Target, a histidine phosphatase family protein from Eubacteriales: MNAKIHIIRHGRTFANEKSLYCGSTDIPLSESGAKEILDFKSKGVYPKAELFITSGMKRTIETLKLIYGDVDFITIKGLREYDFGDFEMQGYNELKDRPDYQEWITDEEGNVRCPGGESKNEFYKRVDQSIQKILKEIFKRDTGSAMVICHGGVIAVIMDRLFPNKRNFYEWQPKYGLGYTLEYSNGEFKGYKNIEPTSIEPTSEETTSKHENI

Starting nanobody: QVQLVESVGGLVQPGDSLRLSCAASGPINSRITLAWFRQVPGKEREFVSHIFSDGTTKYADSVEGRFTISRDSAKRTVYLQMNTLAPEDTAAYYCAAFLLPPFMDLDDRKVDSWGQGTLVTVSS

Predicted structure:
Amino acid sequence: MNAKIHIIRHGRTFANEKSLYCGSTDIPLSESGAKEILDFKSKGVYPKAELFITSGMKRTIETLKLIYGDVDFITIKGLREYDFGDFEMQGYNELKDRPDYQEWITDEEGNVRCPGGESKNEFYKRVDQSIQKILKEIFKRDTGSAMVICHGGVIAVIMDRLFPNKRNFYEWQPKYGLGYTLEYSNGEFKGYKNIEPTSIEPTSEETTSKHENI
Amino acid sequence: QVQLVESVGGLVQPGDSLRLSCAASGPINSRITLAWFRQVPGKEREFVSHIFSDGTTKYADSVEGRFTISRDSAKRTVYLQMNTLAPEDTAAYYCAAFLLPPFMDLDDRKVDSWGQGTLVTVSS
């Protein structure tokens, strides 16, 4: 099976604009987030696709509709963002001195849960299973392309697992409304390309992300 | 809160090399990213380089190929090797620490702690 799997991050929400953890909290795009998606669309950023997939969260569905209109899509719930539990809708400065937050952010084995939420290992497992479900749906429908709209943490995990030792984990998170095209052939993910606005003079790293900001 | 202490900077000639170090103390964990910033008088503080906990490095375009960031084995000291220095490298150099919480956006991170800064002057 040969397929192109386009995977993008939903547009900005007001929580993202305030740098709040937002995983299980189901909020829509902000007005500026929606405008940003429409601007990318007008610049020809988004590829055509035969199959459309979301996580089922409002922000992913709204992003899909802004780009592709009222298309049929399937929901893969395993593509939902990390469930931050009691940390939801709070920022780093509000959380940094909490002992439970410190326990979670320093957890190297990945078994510490956000209270009322999940652990890194639980998240990793369901994202990995969701990659397999995407491939299964493509195969079942005999399609050559899918567009998947999901979340920054999900995309970072997918890219880090598919392309280990290519980048630091945090460098994989795409900007809002952007992402990657994954190339699948002969039972393997062969590579990726960025989904981003065309630049006049791109960097020399054309096979990997050329973005950078600090 | 992490505390950061930079080495003494210096006055050097164009083409010279200089090595800065920054010692981190306090609540250090494997999630801390250490970085160097600099500030030219009258301008905003700008990124120079950082090193992630996994050893991955990143550089500003203006210093790439000339500067090298590194970290000791205990990951409590970060170094900035500055080669082929030019007058435009004259600045106050600051060590910085970021806590990179899981799944926090890279663009949204803030510096948790700054060093006091150290002056590097490259004569014209």
């Amino acid at each position: 099976m040969n397929a192109k799997i386009h995977i993008i991050r939903h547009g900005r929400t007001f929580a993202n604009e305030k740098s709040l953890y937002c995983g299980s909290t189901d909020i829509p795009l902000s007005e500026s987030g929606a405008k940003e998606i429409l601007d990318f669309k007008s610049k020809g950023v988004y590829p055509k696709a035969e199959l459309f997939i979301t996580s089922g969260m409002k922000r992913t569905i709204e992003t899909l509709k802004l780009i592709y209109g009222d298309v049929d899509f399937i929901t893969i719930k395993g593509l939902r963002e990390y469930d931050f539990g009691d940390f939801e809708m709070q920022g780093y400065n509000e959380l940094k001195d909490r002992p439970d937050y410190q326990e979670w952010i320093t957890d190297e084995e990945g078994n510490v849960r956000c209270p009322g939420g999940e652990s890194k290992n639980e998240f990793y497992k369901r994202v990995d299973q969701s990659i397999q479900k995407i491939l299964k749906e493509i195969f079942k429908r005999d399609t050559g392309s899918a567009m998947v709209i999901c979340h920054g943490g999900v995309i970072a995990v997918i890219m880090d697992r598919l392309f280990p030792n290519k980048r630091n984990f945090y460098e994989w998170q795409p900007k809002y409304g952007l992402g990657y095209t994954l190339e699948y052939s002969n039972g393997e993910f062969k590579g990726y390309k960025n989904i981003e606005p065309t630049s006049i003079e791109p960097t020399s790293e054309e096979t990997t992300s050329k973005h950078e900001n600090i | 809160q992490v505390q950061l202490v930079e080495s003494v900077g210096g006055l050097v000639q164009p083409g010279d090399s200089l090595r800065l170090s920054c010692a981190a103390s306090g609540p250090i964990n494997s999630r801390i990213t250490l970085a160097w910033f600099r500030q030219v008088p009258g301008k905003e503080r700008e990124f120079v380089s950082h090193i992630f906990s996994d050893g991955t490095t990143k550089y500003a375009d203006s210093v790439e190929g000339r500067f090298t960031i590194s970290r000791d084995s205990a990951k409590r000291t970060v170094y900035l090797q500055m080669n082929t220095l030019a007058p435009e490298d004259t600045a106050a150099y600051y060590c910085a620490a970021f806590l990179l919480p899981p799944f926090m956006d890279l663009d949204d991170r803030k510096v948790d702690s700054w060093g006091q800064g150290t002056l590097v002057t490259v004569s014209s």

The site combines an aromatic pocket (target Y82, F84, F123, F169) with nearby Y92, Y170, R9 and the terminal I214. The binder's CDR3 reaches into it, flanked by CDR1 and CDR2. Numbering runs sequentially along each chain, not by an antibody scheme. All structures and binding effects here are computed, not measured.

Round 1 introduces P101L and D107E in CDR3, and computed binding goes up. Leucine keeps proline's contact with target Y92 but loses a backbone hydrogen bond to Y170. Binder 107 only grazes target K175 either way. The contacts do not explain the gain. This becomes the parent sequence.

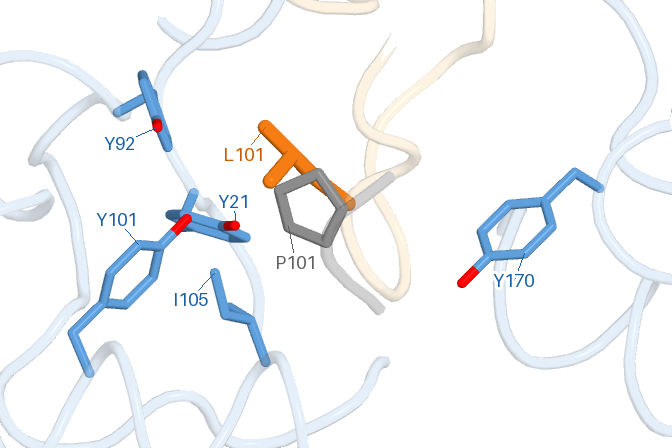
P101L with target Y92 and Y170, the old side chain gray, the new one orange and target residues blue. Here and below, any dashes link polar atoms that lie close in one sampled model; the text follows the consensus of the predictions, so the two can differ.

Round 2, L101F with E107N, scores below the parent sequence and is dropped. Phenylalanine adds target I105 and restores the Y170 hydrogen bond, while N107 stays peripheral. However, binder L99 loses target Y92 and binder M104 loses Y21, so the ring may crowd its loop.

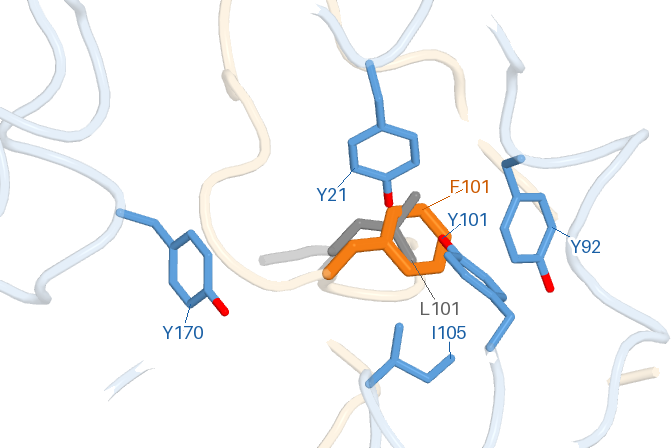
L101F among target Y21, Y92, I105 and Y170.

In round 3, F52I and L100M are predicted to impair binding. In CDR2, F52 lies across target N168, Y170 and E171, whereas isoleucine reaches only N168. Methionine keeps leucine's contact with Y170, making the lost ring the likelier cause. Neither is kept.

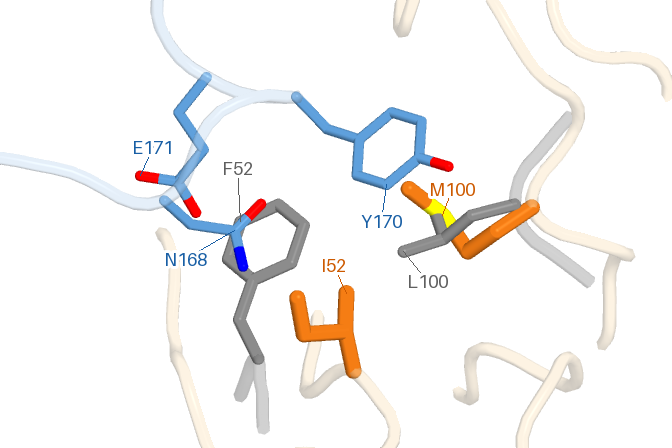
F52I and L100M beside target N168, Y170 and E171.

Round 4 pairs F52S with F103L; computed binding goes down and both are discarded. The model cannot place this binder reliably, leaving no new contacts to interpret. The pair removes the CDR2 ring and the ring filling the target's pocket, and either loss could matter.

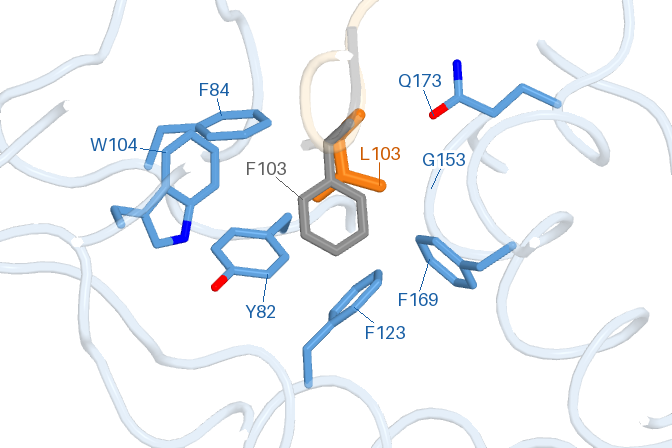
F103L with target Y82, F84, W104, F123 and F169.

Round 5 brings N29Y, T56N and V111I, together predicted to boost binding. In CDR2, N56 rests against target R167 and N168, where threonine only brushed the surface. Binder 29 and 111 have no stable contact before or after. The closer fit may help, but is not tested alone. All three enter the parent sequence.

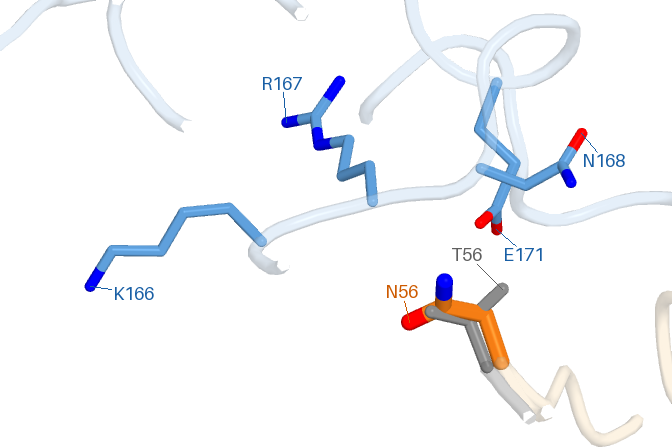
T56N near target R167 and N168, with the old binder laid onto the new pose.

With F103L and D108R in round 6, computed binding falls sharply, and the parent sequence stands. Again no reliable pose emerges. Binder F103 had filled the aromatic pocket, and D108 had hydrogen-bonded to target S19. Leucine may underfill the pocket, though the charge reversal could also contribute.

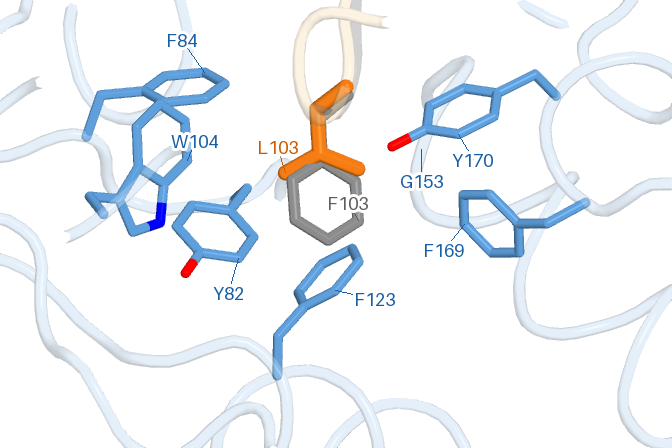
F103L with target Y82, F84, F123, F169 and Y170.

Round 7, R31N with R109A, is predicted to improve binding. In CDR1, arginine only skimmed target I105 and T106; asparagine hydrogen-bonds to the I105 backbone and touches Y170. A109 brushes target I214, replacing an arginine with no steady partner. A compact amide plausibly suits position 31 better than a long cation. Both carry forward.

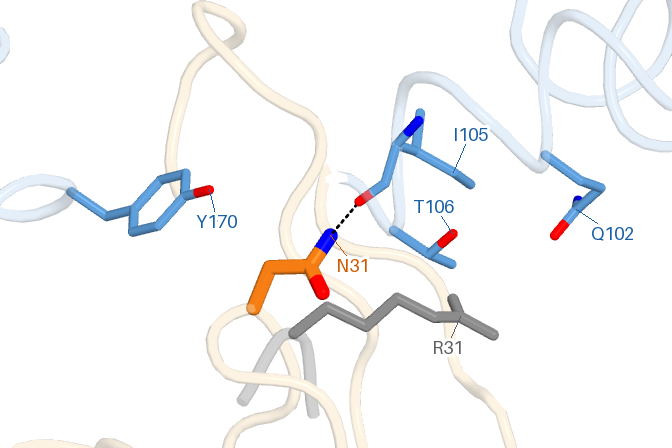
R31N near target I105, T106 and Y170.

Round 8 makes L99S and L100P, which score far below the parent sequence and are dropped. Serine gives up leucine's hydrophobic contacts with target Y92 and I105. Proline still touches Y170 but constrains the backbone. CDR1 hydrogen bonds to target I105 and E108 also vanish, suggesting a disturbance beyond CDR3.

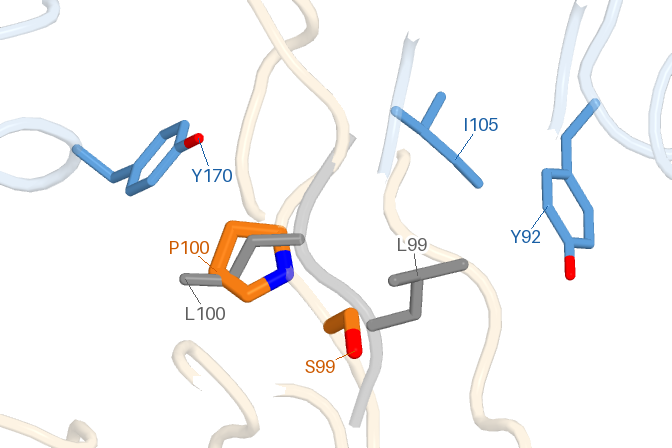
L99S and L100P with target Y92, I105 and Y170.

In round 9, D105E and L106I leave computed binding essentially unchanged. Glutamate preserves the salt bridge to target R9 and the hydrogen bond to Y176, so either acid seems to fit. Isoleucine trades contact with target I214 for a faint one with Y170. The parent sequence stays.

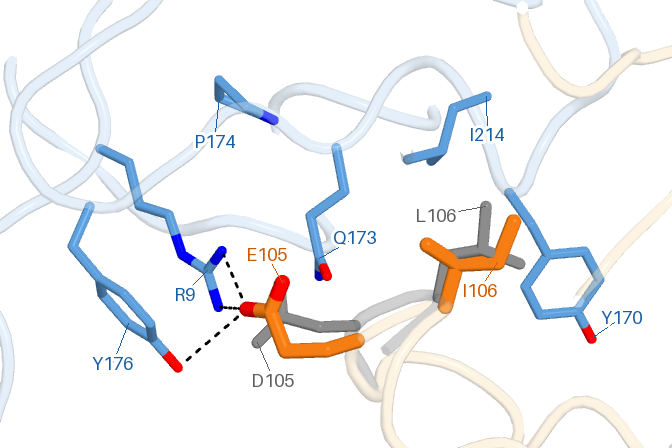
D105E and L106I with target R9, Y170, Y176 and I214.

Round 10 tries N56E and K110I, predicted to diminish binding. Glutamate settles against target N168, and isoleucine meets Y92 as lysine did. The contacts offer no clear reason, although repulsion between the new acid and target E171 is possible. Both are set aside.

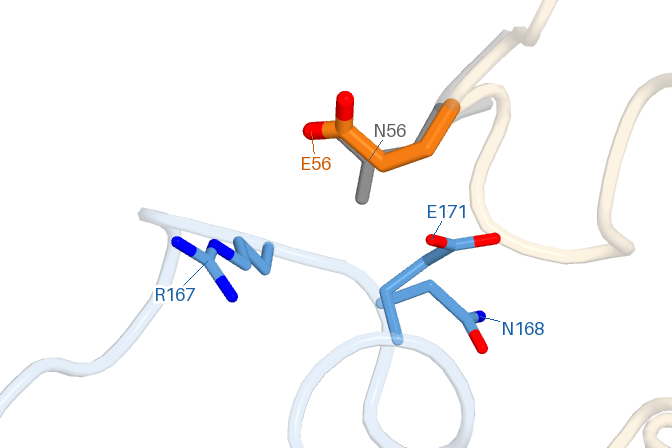
N56E beside target R167, N168 and E171.

Round 11, T33L with D112L, scores above the parent sequence and replaces it. Binder L33 just reaches target I214, while position 112 has no steady contact either way. Binder F47 and H50 now close around I214, with H50 hydrogen-bonding to its backbone. The benefit may therefore be indirect, through better seating of the target's tail.

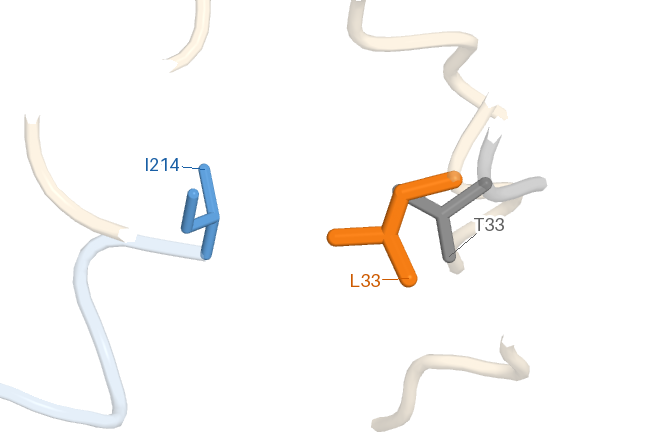
T33L beside target I214.

Round 12 combines Y29F, L33I and N56T, with little change in predicted binding, and none is adopted. F29 adds target E108 to its T106 contact, I33 sits closer to I214, and T56 shifts from R167 to N168. Lost hydrogen bonds from binder H50 and L101 may offset the added contacts.

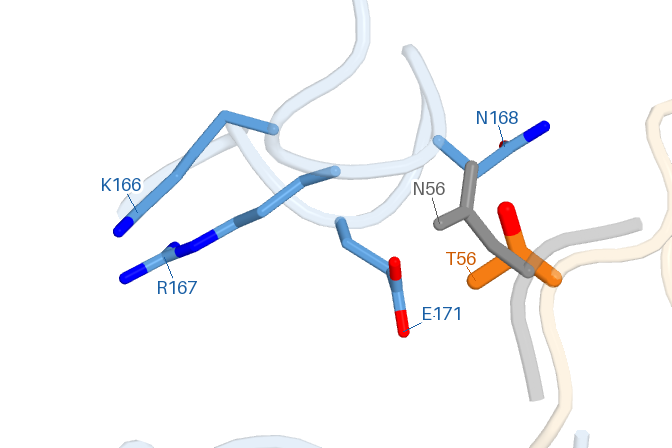
N56T near target K166, R167, N168 and E171.

After L99Y and L106Q in round 13, computed binding goes down, so neither stays. Tyrosine keeps target Y92 and adds I105. Glutamine hydrogen-bonds to the I214 backbone but abandons Y170, which binder F52 also loses. Hydrophobic cover over Y170 may be worth more than the new bond.

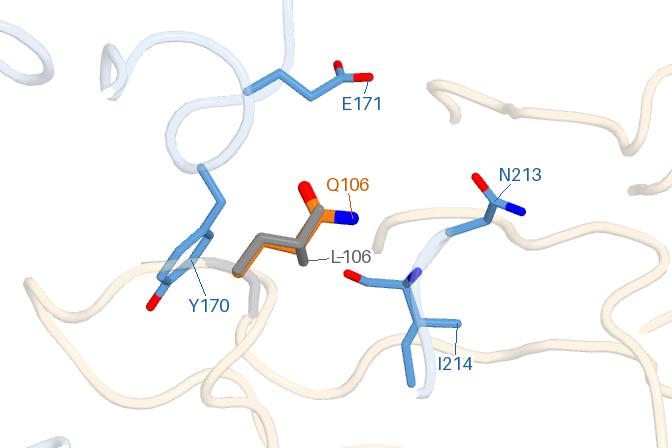
L106Q with target Y170, E171, N213 and I214.

Round 14, N56T with K110Y, scores about level with the parent sequence, which is retained. Threonine again exchanges target R167 for N168, so asparagine appears dispensable in this background. Tyrosine keeps Y92 and adds a hydrogen bond to target N93, but binder H50 and L101 lose theirs.

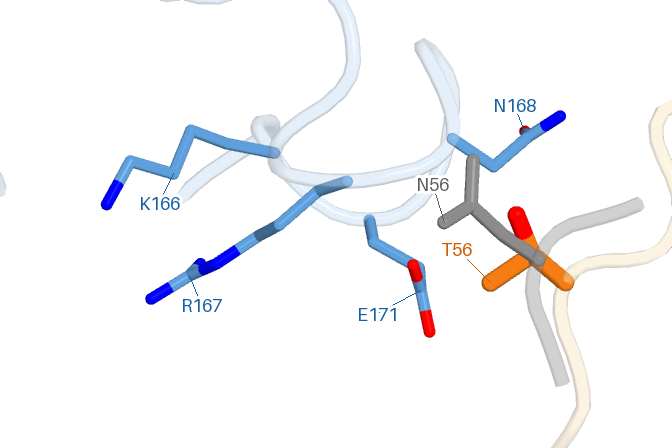
N56T with target R167, N168 and E171.

In round 15, L33N, K58R and F103D are predicted to impair binding severely and are discarded. N33 loses target I214, and position 58 stays marginal. D103 touches only Y82 and F84 of the pocket phenylalanine filled. Putting a small charged group among aromatic rings is probably the main cost.

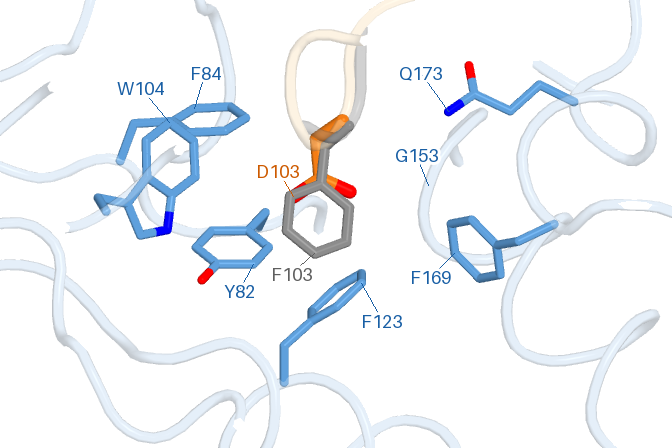
F103D among target Y82, F84, W104, F123 and F169.

Round 16 makes F52L and M104D, and computed binding drops steeply. L52 loses target Y170. Aspartate keeps the backbone hydrogen bond to target Q173 but forfeits methionine's contacts with S19, L20 and Y21. Both changes remove nonpolar surface, and either could be responsible. The parent sequence is unchanged.

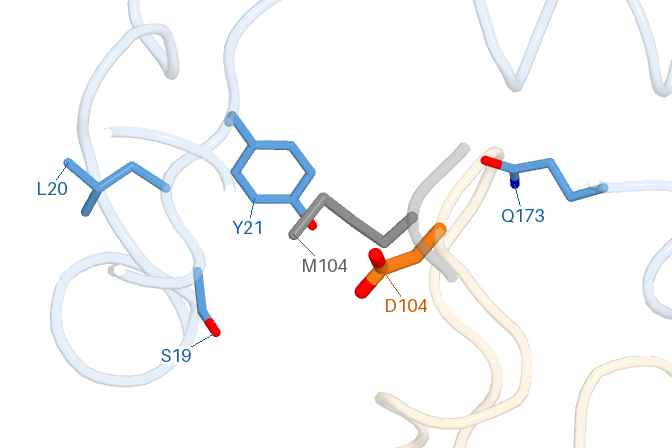
M104D beside target S19, L20, Y21 and Q173.

Round 17, Y29R with D105L, is predicted to diminish binding and is not kept. Arginine touches target T106 as tyrosine did. Leucine rests on target Q173 but cannot replace aspartate's salt bridge to R9 or hydrogen bond to Y176, the likely source of the loss.

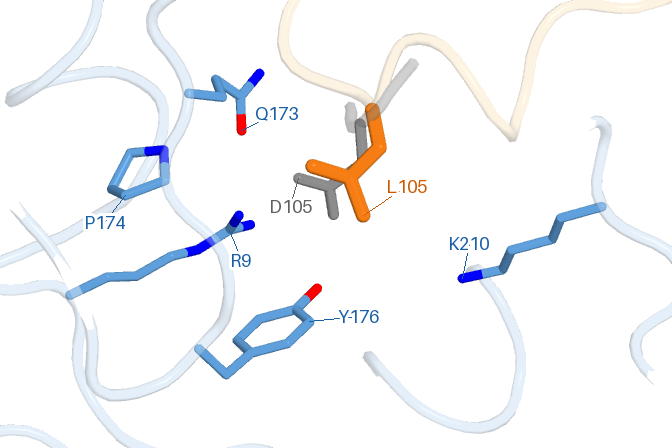
D105L with target R9, Q173 and Y176.

The best design comes from round 11 and carries N29Y, R31N, T33L, T56N, P101L, D107E, R109A, V111I and D112L. Its predicted binding is far better than the start's, and its interface is modelled with confidence.

Final sequence: QVQLVESVGGLVQPGDSLRLSCAASGPIYSNILLAWFRQVPGKEREFVSHIFSDGNTKYADSVEGRFTISRDSAKRTVYLQMNTLAPEDTAAYYCAAFLLLPFMDLEDAKILSWGQGTLVTVSS

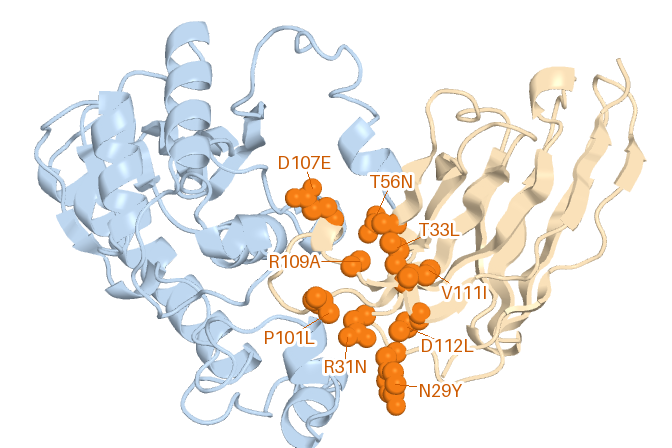
The final complex, target pale blue and binder pale orange, with side chains that differ from the start as orange spheres.

The predictions favor a largely hydrophobic CDR3 with a polar anchor. Binder 103 wants phenylalanine in the pocket of target Y82, F84, W104, F123 and F169. Binder 105 wants an acid facing target R9 and Y176. Leucines at 99, 100, 101 and 106 cover target Y92 and Y170, and binder M104 lies against Y21. Outside CDR3, the model favors an aromatic ring at 52 over target N168, Y170 and E171, a compact polar residue at 31 for the I105 backbone, and nonpolar surroundings for I214. Binder 56 tolerates asparagine or threonine.

The predictions argue against shrinking binder 52 or 103, putting acids at 103 or 104, removing the acid at 105, and pairing serine at 99 with proline at 100. Because every substitution comes with others, these preferences remain inferences.